The starting design was a 124-residue nanobody directed against a sequence from ribonuclease G of Enterobacteriaceae.

Target: METVCYEIMREIVRVHHAYDSDRFLVYASPAVAEALKGEESHALAEVEIFVGKQVKVQVEPLYNQEQFDVVMM

Starting nanobody: QVQLQESGGGLVQAGGSLRLSCTVSGRIPSRFIIGWFRQAAGKGREFVAAMIWDTGTGYHTDSVKGRFTISKDSAKNTMYLQMNSLKPEDTAVYYCAHQSGRSYYLDEEGFENWGQGTQVTVSS

Modelled complex:
Amino acid sequence: METVCYEIMREIVRVHHAYDSDRFLVYASPAVAEALKGEESHALAEVEIFVGKQVKVQVEPLYNQEQFDVVMM
Amino acid sequence: QVQLQESGGGLVQAGGSLRLSCTVSGRIPSRFIIGWFRQAAGKGREFVAAMIWDTGTGYHTDSVKGRFTISKDSAKNTMYLQMNSLKPEDTAVYYCAHQSGRSYYLDEEGFENWGQGTQVTVSS
Repeated sequence: METVCYEIMREIVRVHHAYDSDRFLVYASPAVAEALKGEESHALAEVEIFVGKQVKVQVEPLYNQEQFDVVMM
Repeated sequence: QVQLQESGGGLVQAGGSLRLSCTVSGRIPSRFIIGWFRQAAGKGREFVAAMIWDTGTGYHTDSVKGRFTISKDSAKNTMYLQMNSLKPEDTAVYYCAHQSGRSYYLDEEGFENWGQGTQVTVSS
């Protein structure tokens, strides 16, 4: 769970300058989304500061814990 | 190596409906988003709708939200765009395209492997 949260944050950092996007939308499992909003929220906030853009987290009920998508919009 | 082909375009009266198809063939990526764009005469290609293939999670531009529905038939490797309540401003050539991976940019720059396009004409 924590490993997936770090994978998501690493992916955001990796791609953040590839396109001229306004924000990030993350789709993740209920457990991972809860972790990103809870125990990993400080790390996610640091990512938002580093990339200069908001990161919104959406729950995808049918995802297993390893599935996620990062959408730049 | 993935190949995309649009079909289902045509002439329809305002208020009418039309369903576009995008058939996916060739070397299909394990993870991808697939989407519809449109290009009106004299304009650039603009995003219409997209769907994450695995989950069916969809995105629509504001001007078509509530009128267009994106869906798939996994057995046929086909994505659909159901277009309802069509307006003359929806007149365009519609293209499908995709992005592989798990990070997606919902604009023309992020998509590749464009199909040939299918014309949709909505008369007033």

All structures and outcomes here were computed, so every statement about binding is a prediction, not a measurement. Numbering runs sequentially along each chain and follows no antibody scheme.

The nanobody's CDR3 lay along a target strand, with Arg102, Tyr104 and Leu106 making backbone hydrogen bonds to the target's Val70 and Met72. Binder Ser103 hydrogen-bonded to the target's helical Glu11, while binder Tyr105 rested against the target's Tyr19–Ser21 loop and Met72. CDR2 covered the target's Tyr27, Glu60, Tyr63 and Asp69, and Arg31 of CDR1 formed a salt bridge with that same aspartate. Each round made substitutions in the parent, the best design up to that point.

## Round 1

The pair p.Ile52Val/p.Gly110Thr was predicted to weaken binding greatly. In the parent, Ile52 of CDR2 lay against target Asp69, and Gly110 of CDR3 grazed target Tyr19. Valine shortens the first side chain and threonine crowds the second position, but the variant could not be placed reliably, leaving the cause open.

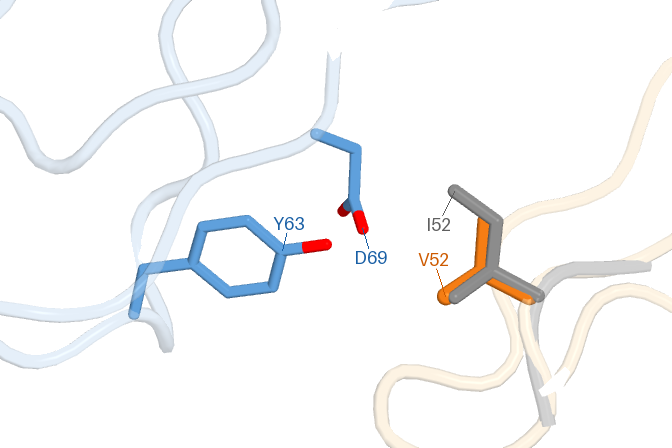
The p.Ile52Val substitution, overlaid on the parent's pose near target Tyr63 and Asp69, with the old side chain gray, the new one orange and target residues blue. Dashes in these pictures mark polar contacts in a single prediction; the text goes by what most predictions agree on, which may be fewer bonds.

## Round 2

Binding was predicted to weaken with p.Thr55Tyr/p.Tyr105Phe. Binder Thr55 had touched target Tyr63, and binder Tyr105 had hydrogen-bonded to the backbone of target Asp20. Added bulk at 55 or the missing hydroxyl at 105 might have been responsible, though no dependable pose emerged to check either.

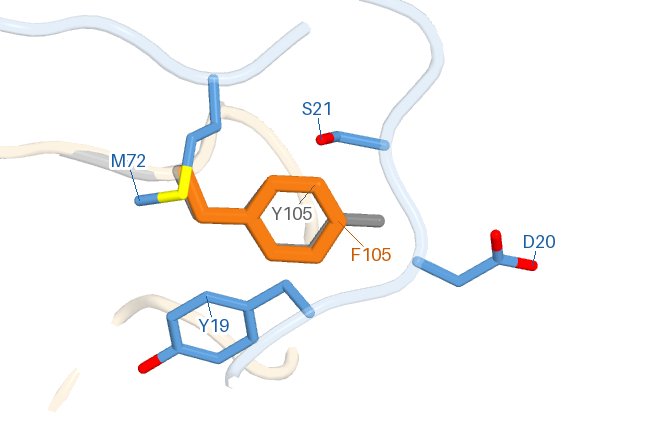
The p.Tyr105Phe substitution beside target Tyr19, Asp20, Ser21 and Met72.

## Round 3

The combination p.Ile28Leu/p.Tyr59Phe/p.Asp107Arg was predicted to be advantageous and became the parent. In CDR2, Phe59 kept the tyrosine's contact with target Tyr27 and added Val71, a hydrophobic strand surface suited to a plain aromatic ring. Leu28 in CDR1 stayed clear of the target, while Arg107 in CDR3 brushed target Asp22, perhaps offering a better charge match. The gain could not be assigned to one substitution, and it came despite binder Thr57 losing its hydrogen bond to target Glu60 and binder Glu109 leaving target Tyr19.

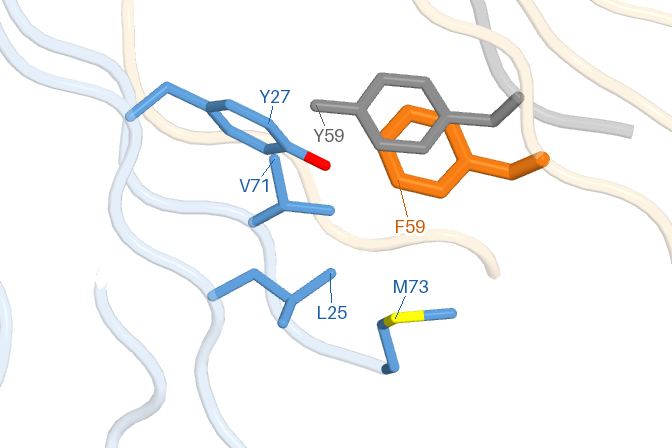
The p.Tyr59Phe substitution with target Leu25, Tyr27, Val71 and Met73.

## Round 4

Next, p.Arg31Trp/p.Thr57Leu/p.Arg102His was predicted to be damaging. Binder Trp31 replaced the salt bridge to target Asp69 with a hydrogen bond, and Leu57 stayed on target Tyr27. His102 kept the backbone pairing but traded packing against target Phe68 for hydrogen bonds to its backbone and to Asp69. These new bonds may not have compensated for lost packing, or for removing positive charge near an acidic surface.

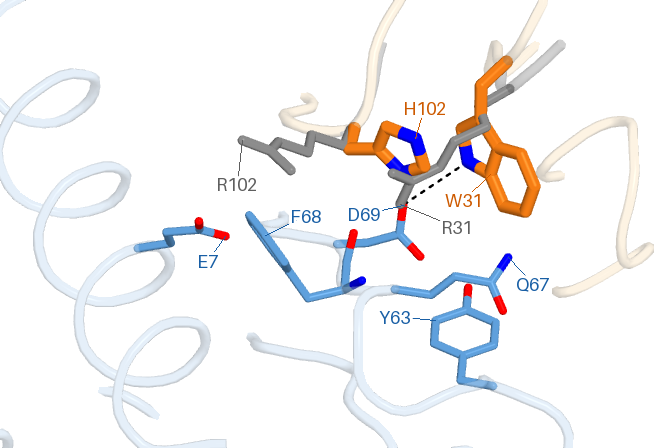
The p.Arg102His/p.Arg31Trp substitutions with target Glu7, Tyr63, Gln67, Phe68 and Asp69.

## Round 5

A large predicted loss of binding followed p.Ser103Ala/p.Tyr104Phe, which removed a hydroxyl from each of these CDR3 residues. Ala103 still touched target Glu11 but could not hydrogen-bond to it. Phe104 preserved the backbone pairing and the contact with target Asp69. The serine's bond was the visible casualty, although the tyrosine hydroxyl may also have mattered.

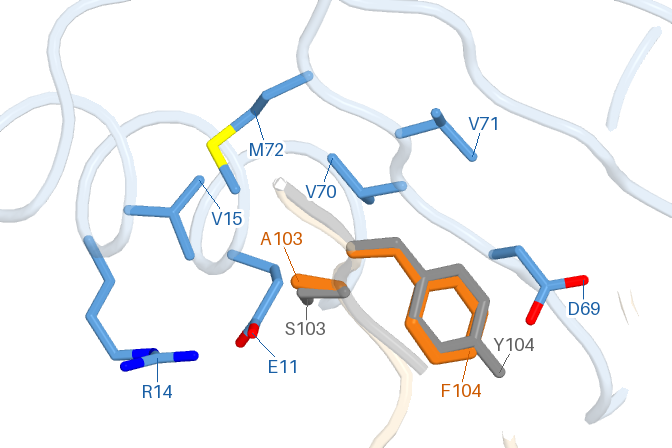
The p.Tyr104Phe/p.Ser103Ala substitutions with target Glu11, Arg14, Val15 and Asp69 through Met72.

## Round 6

The variant p.Tyr104Asp/p.Arg107Lys was predicted to be severely damaging. Its pose was too uncertain to interpret. Lysine preserved the charge at the peripheral binder position 107, whereas Asp104 put a carboxylate where a ring had lain against target Asp69, making repulsion and lost packing plausible causes.

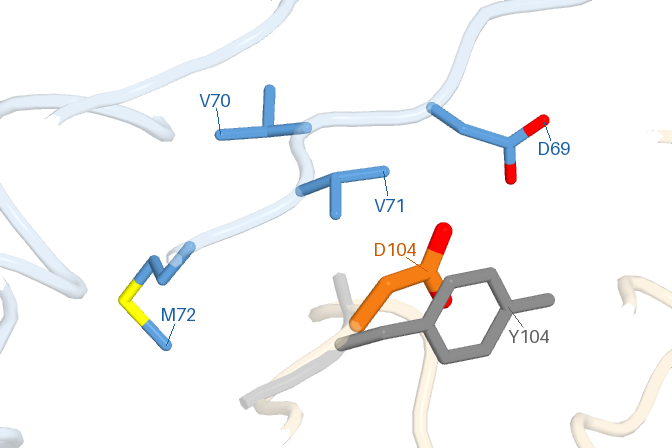
The p.Tyr104Asp substitution beside target Asp69, Val70, Val71 and Met72.

## Round 7

With p.Ser103Pro/p.Tyr105Glu, predicted binding weakened sharply. Binder Pro103 touched target Val15 and Val70 but gave up the bond to Glu11, and binder Glu105 held Tyr19 and Met72 while losing Asp20 and Ser21. Neighbouring Arg102 gained a salt bridge to target Asp69 but lost its Phe68 contact and backbone bond to Val70, suggesting that proline had distorted the strand pairing.

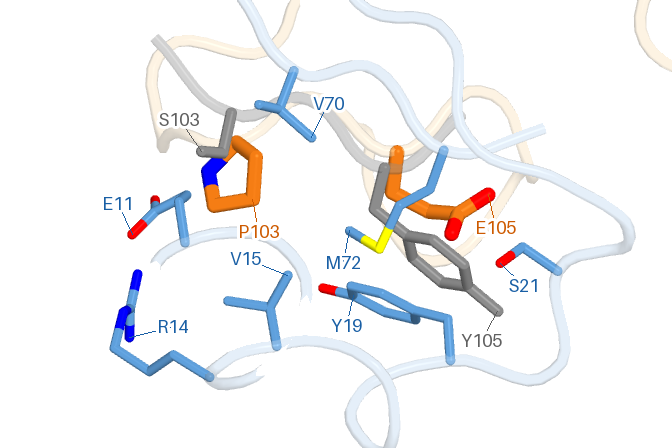
The p.Tyr105Glu/p.Ser103Pro substitutions with target Glu11, Arg14, Val15, Tyr19, Ser21, Val70 and Met72.

## Round 8

The substitutions p.Arg31Asn/p.Thr55Ser were predicted to strengthen binding and were carried forward. Asn31 lost the salt bridge to target Asp69 and made no lasting contact, while Ser55 sat against target Glu60 and Tyr63 as threonine had. Elsewhere, binder Ile52 reached target Tyr27, Thr57 regained its bond to Glu60 and Ser103 touched Val70, although Leu106 lost its backbone bond to Met72. The smaller side chains may have let the loops settle better, and the salt bridge was evidently dispensable.

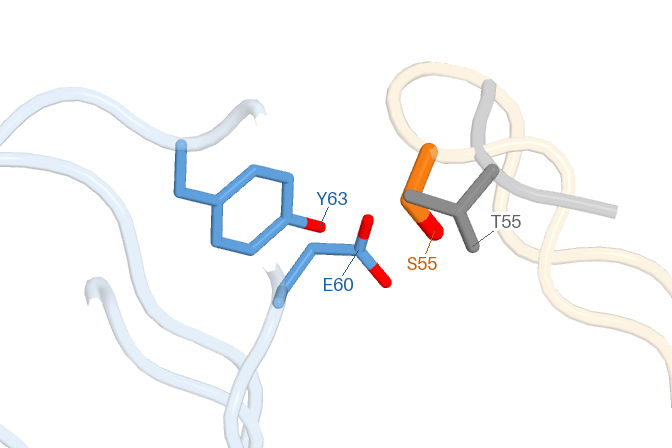
The p.Thr55Ser substitution beside target Glu60 and Tyr63.

## Round 9

The set p.Ile52Met/p.Tyr105Phe/p.Gly110Leu was predicted to be highly damaging. Binder Met52 retained target Tyr27 and Asp69. Phe105 stayed against the target loop but lost its hold on Asp20, including the hydrogen bond, which pointed to a role for the hydroxyl. Leu110 gained contact with target Tyr19 as binder Glu109 lost it, so the extra bulk may simply have displaced a neighbour.

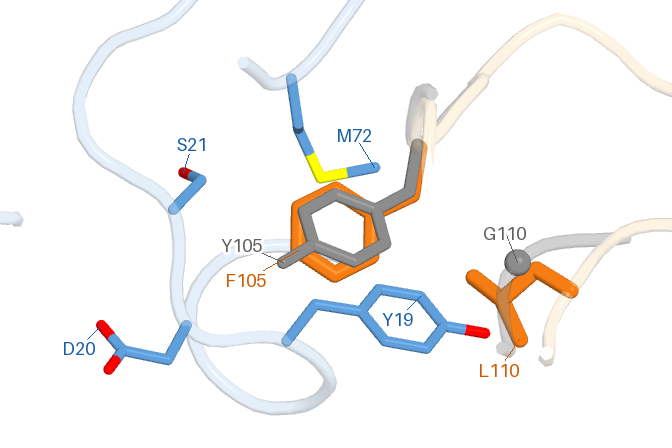
The p.Tyr105Phe/p.Gly110Leu substitutions with target Tyr19, Asp20, Ser21 and Met72.

## Round 10

Weaker binding was predicted for p.Tyr104His/p.Glu109Thr. Binder His104 kept the backbone pairing, added a hydrogen bond to target Asp69 and touched Val71. However, Thr109 fell away from target Tyr19, and the contacts of binder Thr57 with Glu60 and Ser103 with Val70 lapsed. These scattered losses may have outweighed the histidine's local gains.

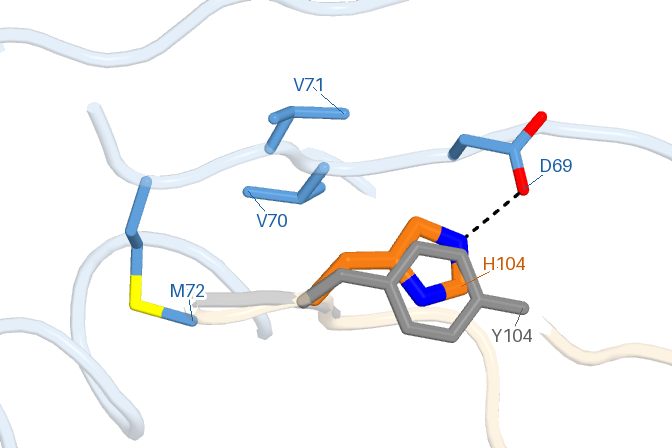
The p.Tyr104His substitution beside target Asp69, Val70, Val71 and Met72.

## Round 11

The pair p.Ser55Trp/p.Ser103Met was predicted to be damaging. Binder Trp55 kept target Tyr63 but exchanged Glu60 for Leu62. Met103 lay against target Glu11, Val15 and Val70, as serine had, without the hydrogen bond to Glu11. Hydrophobic bulk seemed a poor replacement for small polar side chains at one or both sites.

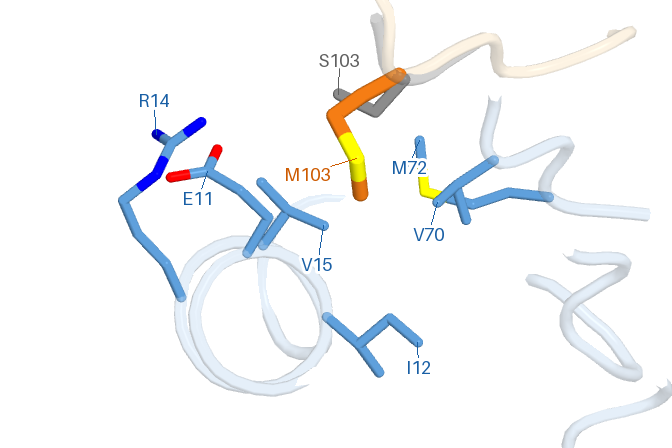
The p.Ser103Met substitution with target Glu11, Ile12, Arg14, Val15, Val70 and Met72.

## Round 12

Predicted binding fell steeply with p.Phe59Tyr/p.Tyr105Leu/p.Arg107Asp, which included two reversions. Binder Tyr59 actually added contacts with target Leu25 and Met73 and a hydrogen bond to Tyr27. Leu105 kept target Tyr19 and Met72 but lost Asp20 and Ser21, the clearest structural cost. Neither residue at binder position 107 held a persistent contact, though restoring negative charge near acidic target residues may have contributed.

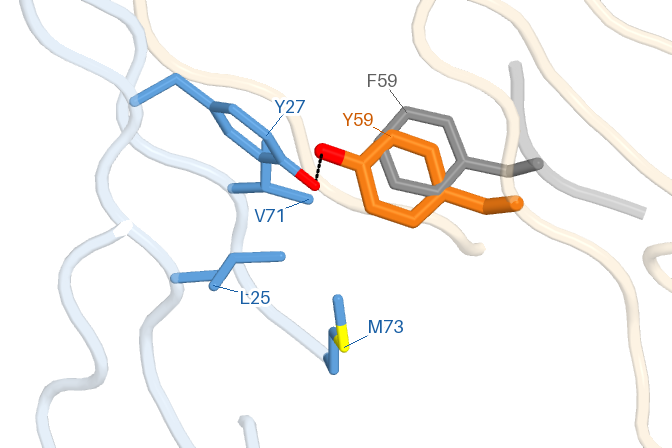
The p.Phe59Tyr substitution with target Leu25, Tyr27, Val71 and Met73.

## Round 13

The variant p.Phe59Tyr/p.Leu106Asn was predicted to weaken binding greatly. Both original binder residues had leaned on target Val71, and both replacements were more polar. That could have spoiled a hydrophobic patch, but no trustworthy pose was available to show it.

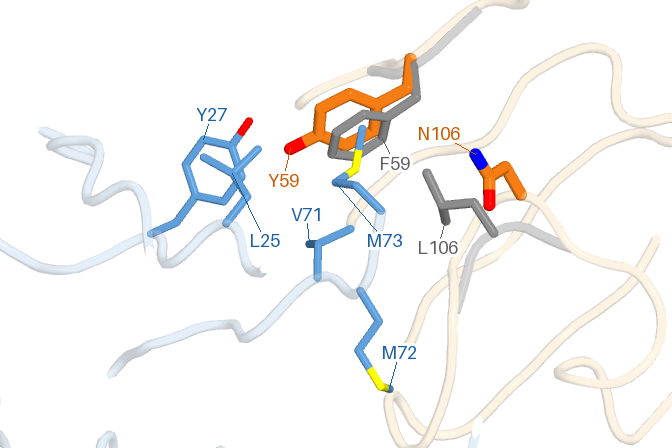
The p.Phe59Tyr/p.Leu106Asn substitutions, overlaid on the parent's pose, with target Leu25, Tyr27, Val71, Met72 and Met73.

## Round 14

Severe damage was predicted for p.Ser103Arg/p.Tyr104Asp, and the variant's position on the target was unresolved. Arginine could in principle pair with target Glu11, but may have been too large for the serine's place beside Val15 and Val70. Binder Asp104 again risked repelling target Asp69.

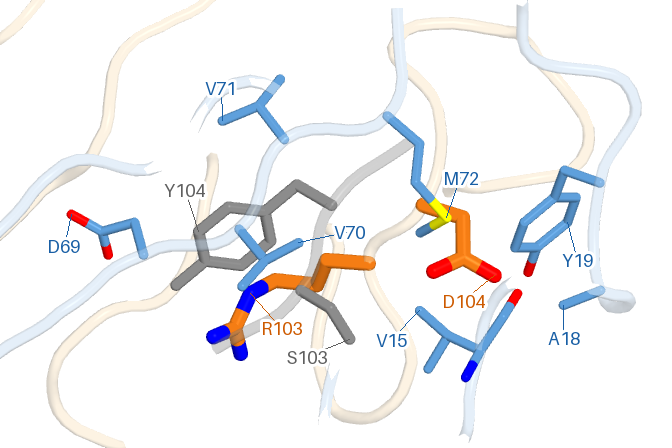
The p.Ser103Arg/p.Tyr104Asp substitutions, overlaid on the parent's pose, with target Val15, Ala18, Tyr19 and Asp69 through Met72.

## Round 15

The combination p.Phe59Met/p.Leu106Trp was predicted to be very damaging. Both binder positions stayed hydrophobic, but a flexible chain replaced the ring on target Tyr27 and Val71, and a bulky ring replaced the leucine on Val71. Shape therefore seemed to matter, although the lack of a reliable pose left this conjectural.

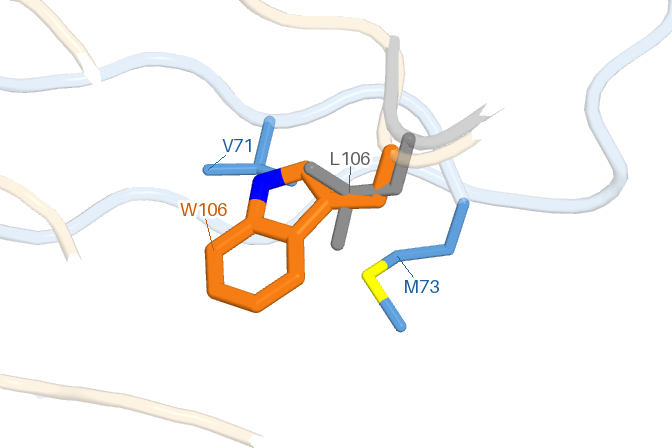
The p.Leu106Trp substitution beside target Val71 and Met73.

## Round 16

In CDR2, p.Ser55Gln/p.Thr57Val was predicted to weaken binding. Gln55 retained the contacts with target Glu60 and Tyr63. Val57, similar in shape to threonine, stayed on target Tyr27 but had no hydroxyl to offer Glu60. That loss may have contributed, as may binder Ser103 slipping off target Val70.

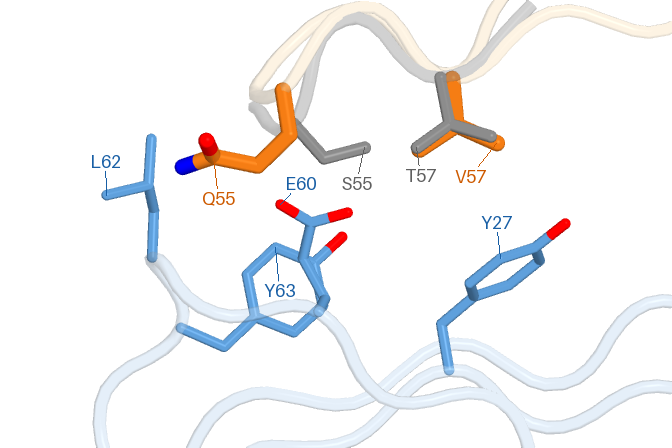
The p.Ser55Gln/p.Thr57Val substitutions with target Tyr27, Glu60, Leu62 and Tyr63.

## Round 17

The pair p.Asp54Arg/p.Gln99Lys was predicted to be advantageous and gave the new parent. In CDR2, Asp54 had only skimmed target Tyr63 and Gln67, whereas the longer Arg54 lay against both. Lys99 in CDR3, like the glutamine, stayed off the target, and binder Ser103 lost its Val70 contact. Arginine's reach offered a likely explanation, but both substitutions added positive charge toward an acidic target and neither was tested alone.

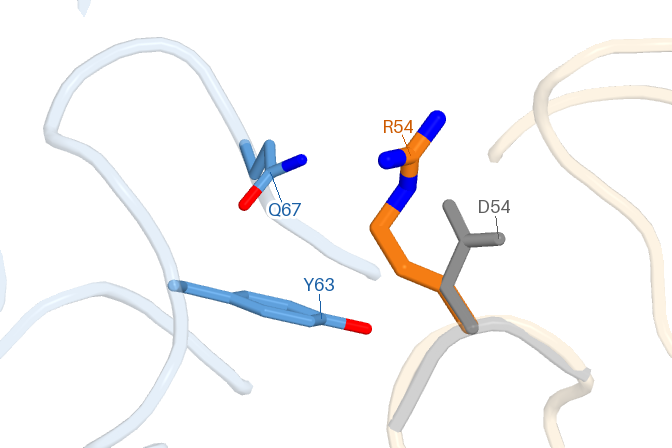
The p.Asp54Arg substitution beside target Tyr63 and Gln67.

## Round 18

Binding was predicted to weaken with p.Ser100Ala/p.Tyr105Asn. Binder position 100 made no regular contact before or after. Asn105 kept only target Tyr19, losing Asp20, Ser21 and Met72. Binder Arg107 picked up a hydrogen bond to the Asp20 backbone, but this apparently could not replace the tyrosine's broad coverage.

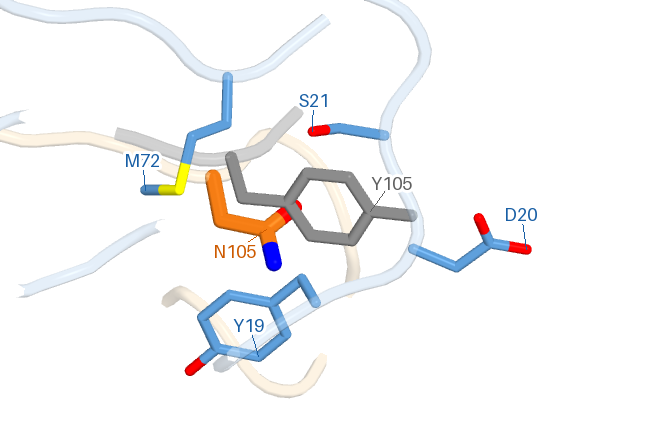
The p.Tyr105Asn substitution with target Tyr19, Asp20, Ser21 and Met72.

## The resulting design

The best design came from round 17 and carried p.Ile28Leu/p.Arg31Asn/p.Asp54Arg/p.Thr55Ser/p.Tyr59Phe/p.Gln99Lys/p.Asp107Arg. It was predicted to bind far more strongly than the starting nanobody, with a confidently modelled interface.

Final nanobody: QVQLQESGGGLVQAGGSLRLSCTVSGRLPSNFIIGWFRQAAGKGREFVAAMIWRSGTGFHTDSVKGRFTISKDSAKNTMYLQMNSLKPEDTAVYYCAHKSGRSYYLREEGFENWGQGTQVTVSS

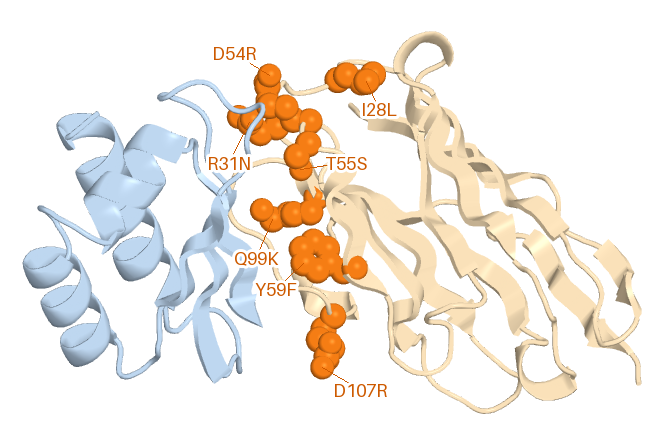
The whole final complex, with the target pale blue, the binder pale orange and side chains that differ from the start as orange spheres.

Because substitutions always came in groups, preferences at single positions remained inferences. The predictions favored keeping the CDR3 core, with binder Arg102 and Tyr104 paired to the target backbone at Val70 and Met72. Position 103 suited a small hydrogen-bond donor for target Glu11, 104 a tyrosine against Asp69, and 106 a leucine on Val71. Position 105 suited tyrosine, whose ring and hydroxyl together could span target Met72 and the Tyr19–Ser21 loop. Every variant altering this stretch fared worse.

In CDR2, the predictions favored Ile52, Thr57 and Phe59 around target Tyr27, a small Ser55 beside Glu60 and Tyr63, and a long Arg54 against Tyr63 and Gln67. Added positive charge at the periphery accompanied two of the gains, while the CDR1 salt bridge was expendable. The changes to avoid, on these predictions, were an acid at binder position 104, proline or bulk at 103, larger side chains at 55 or 110, loss of the hydroxyl at 57, 103 or 105, and polar or oversized residues against target Val71.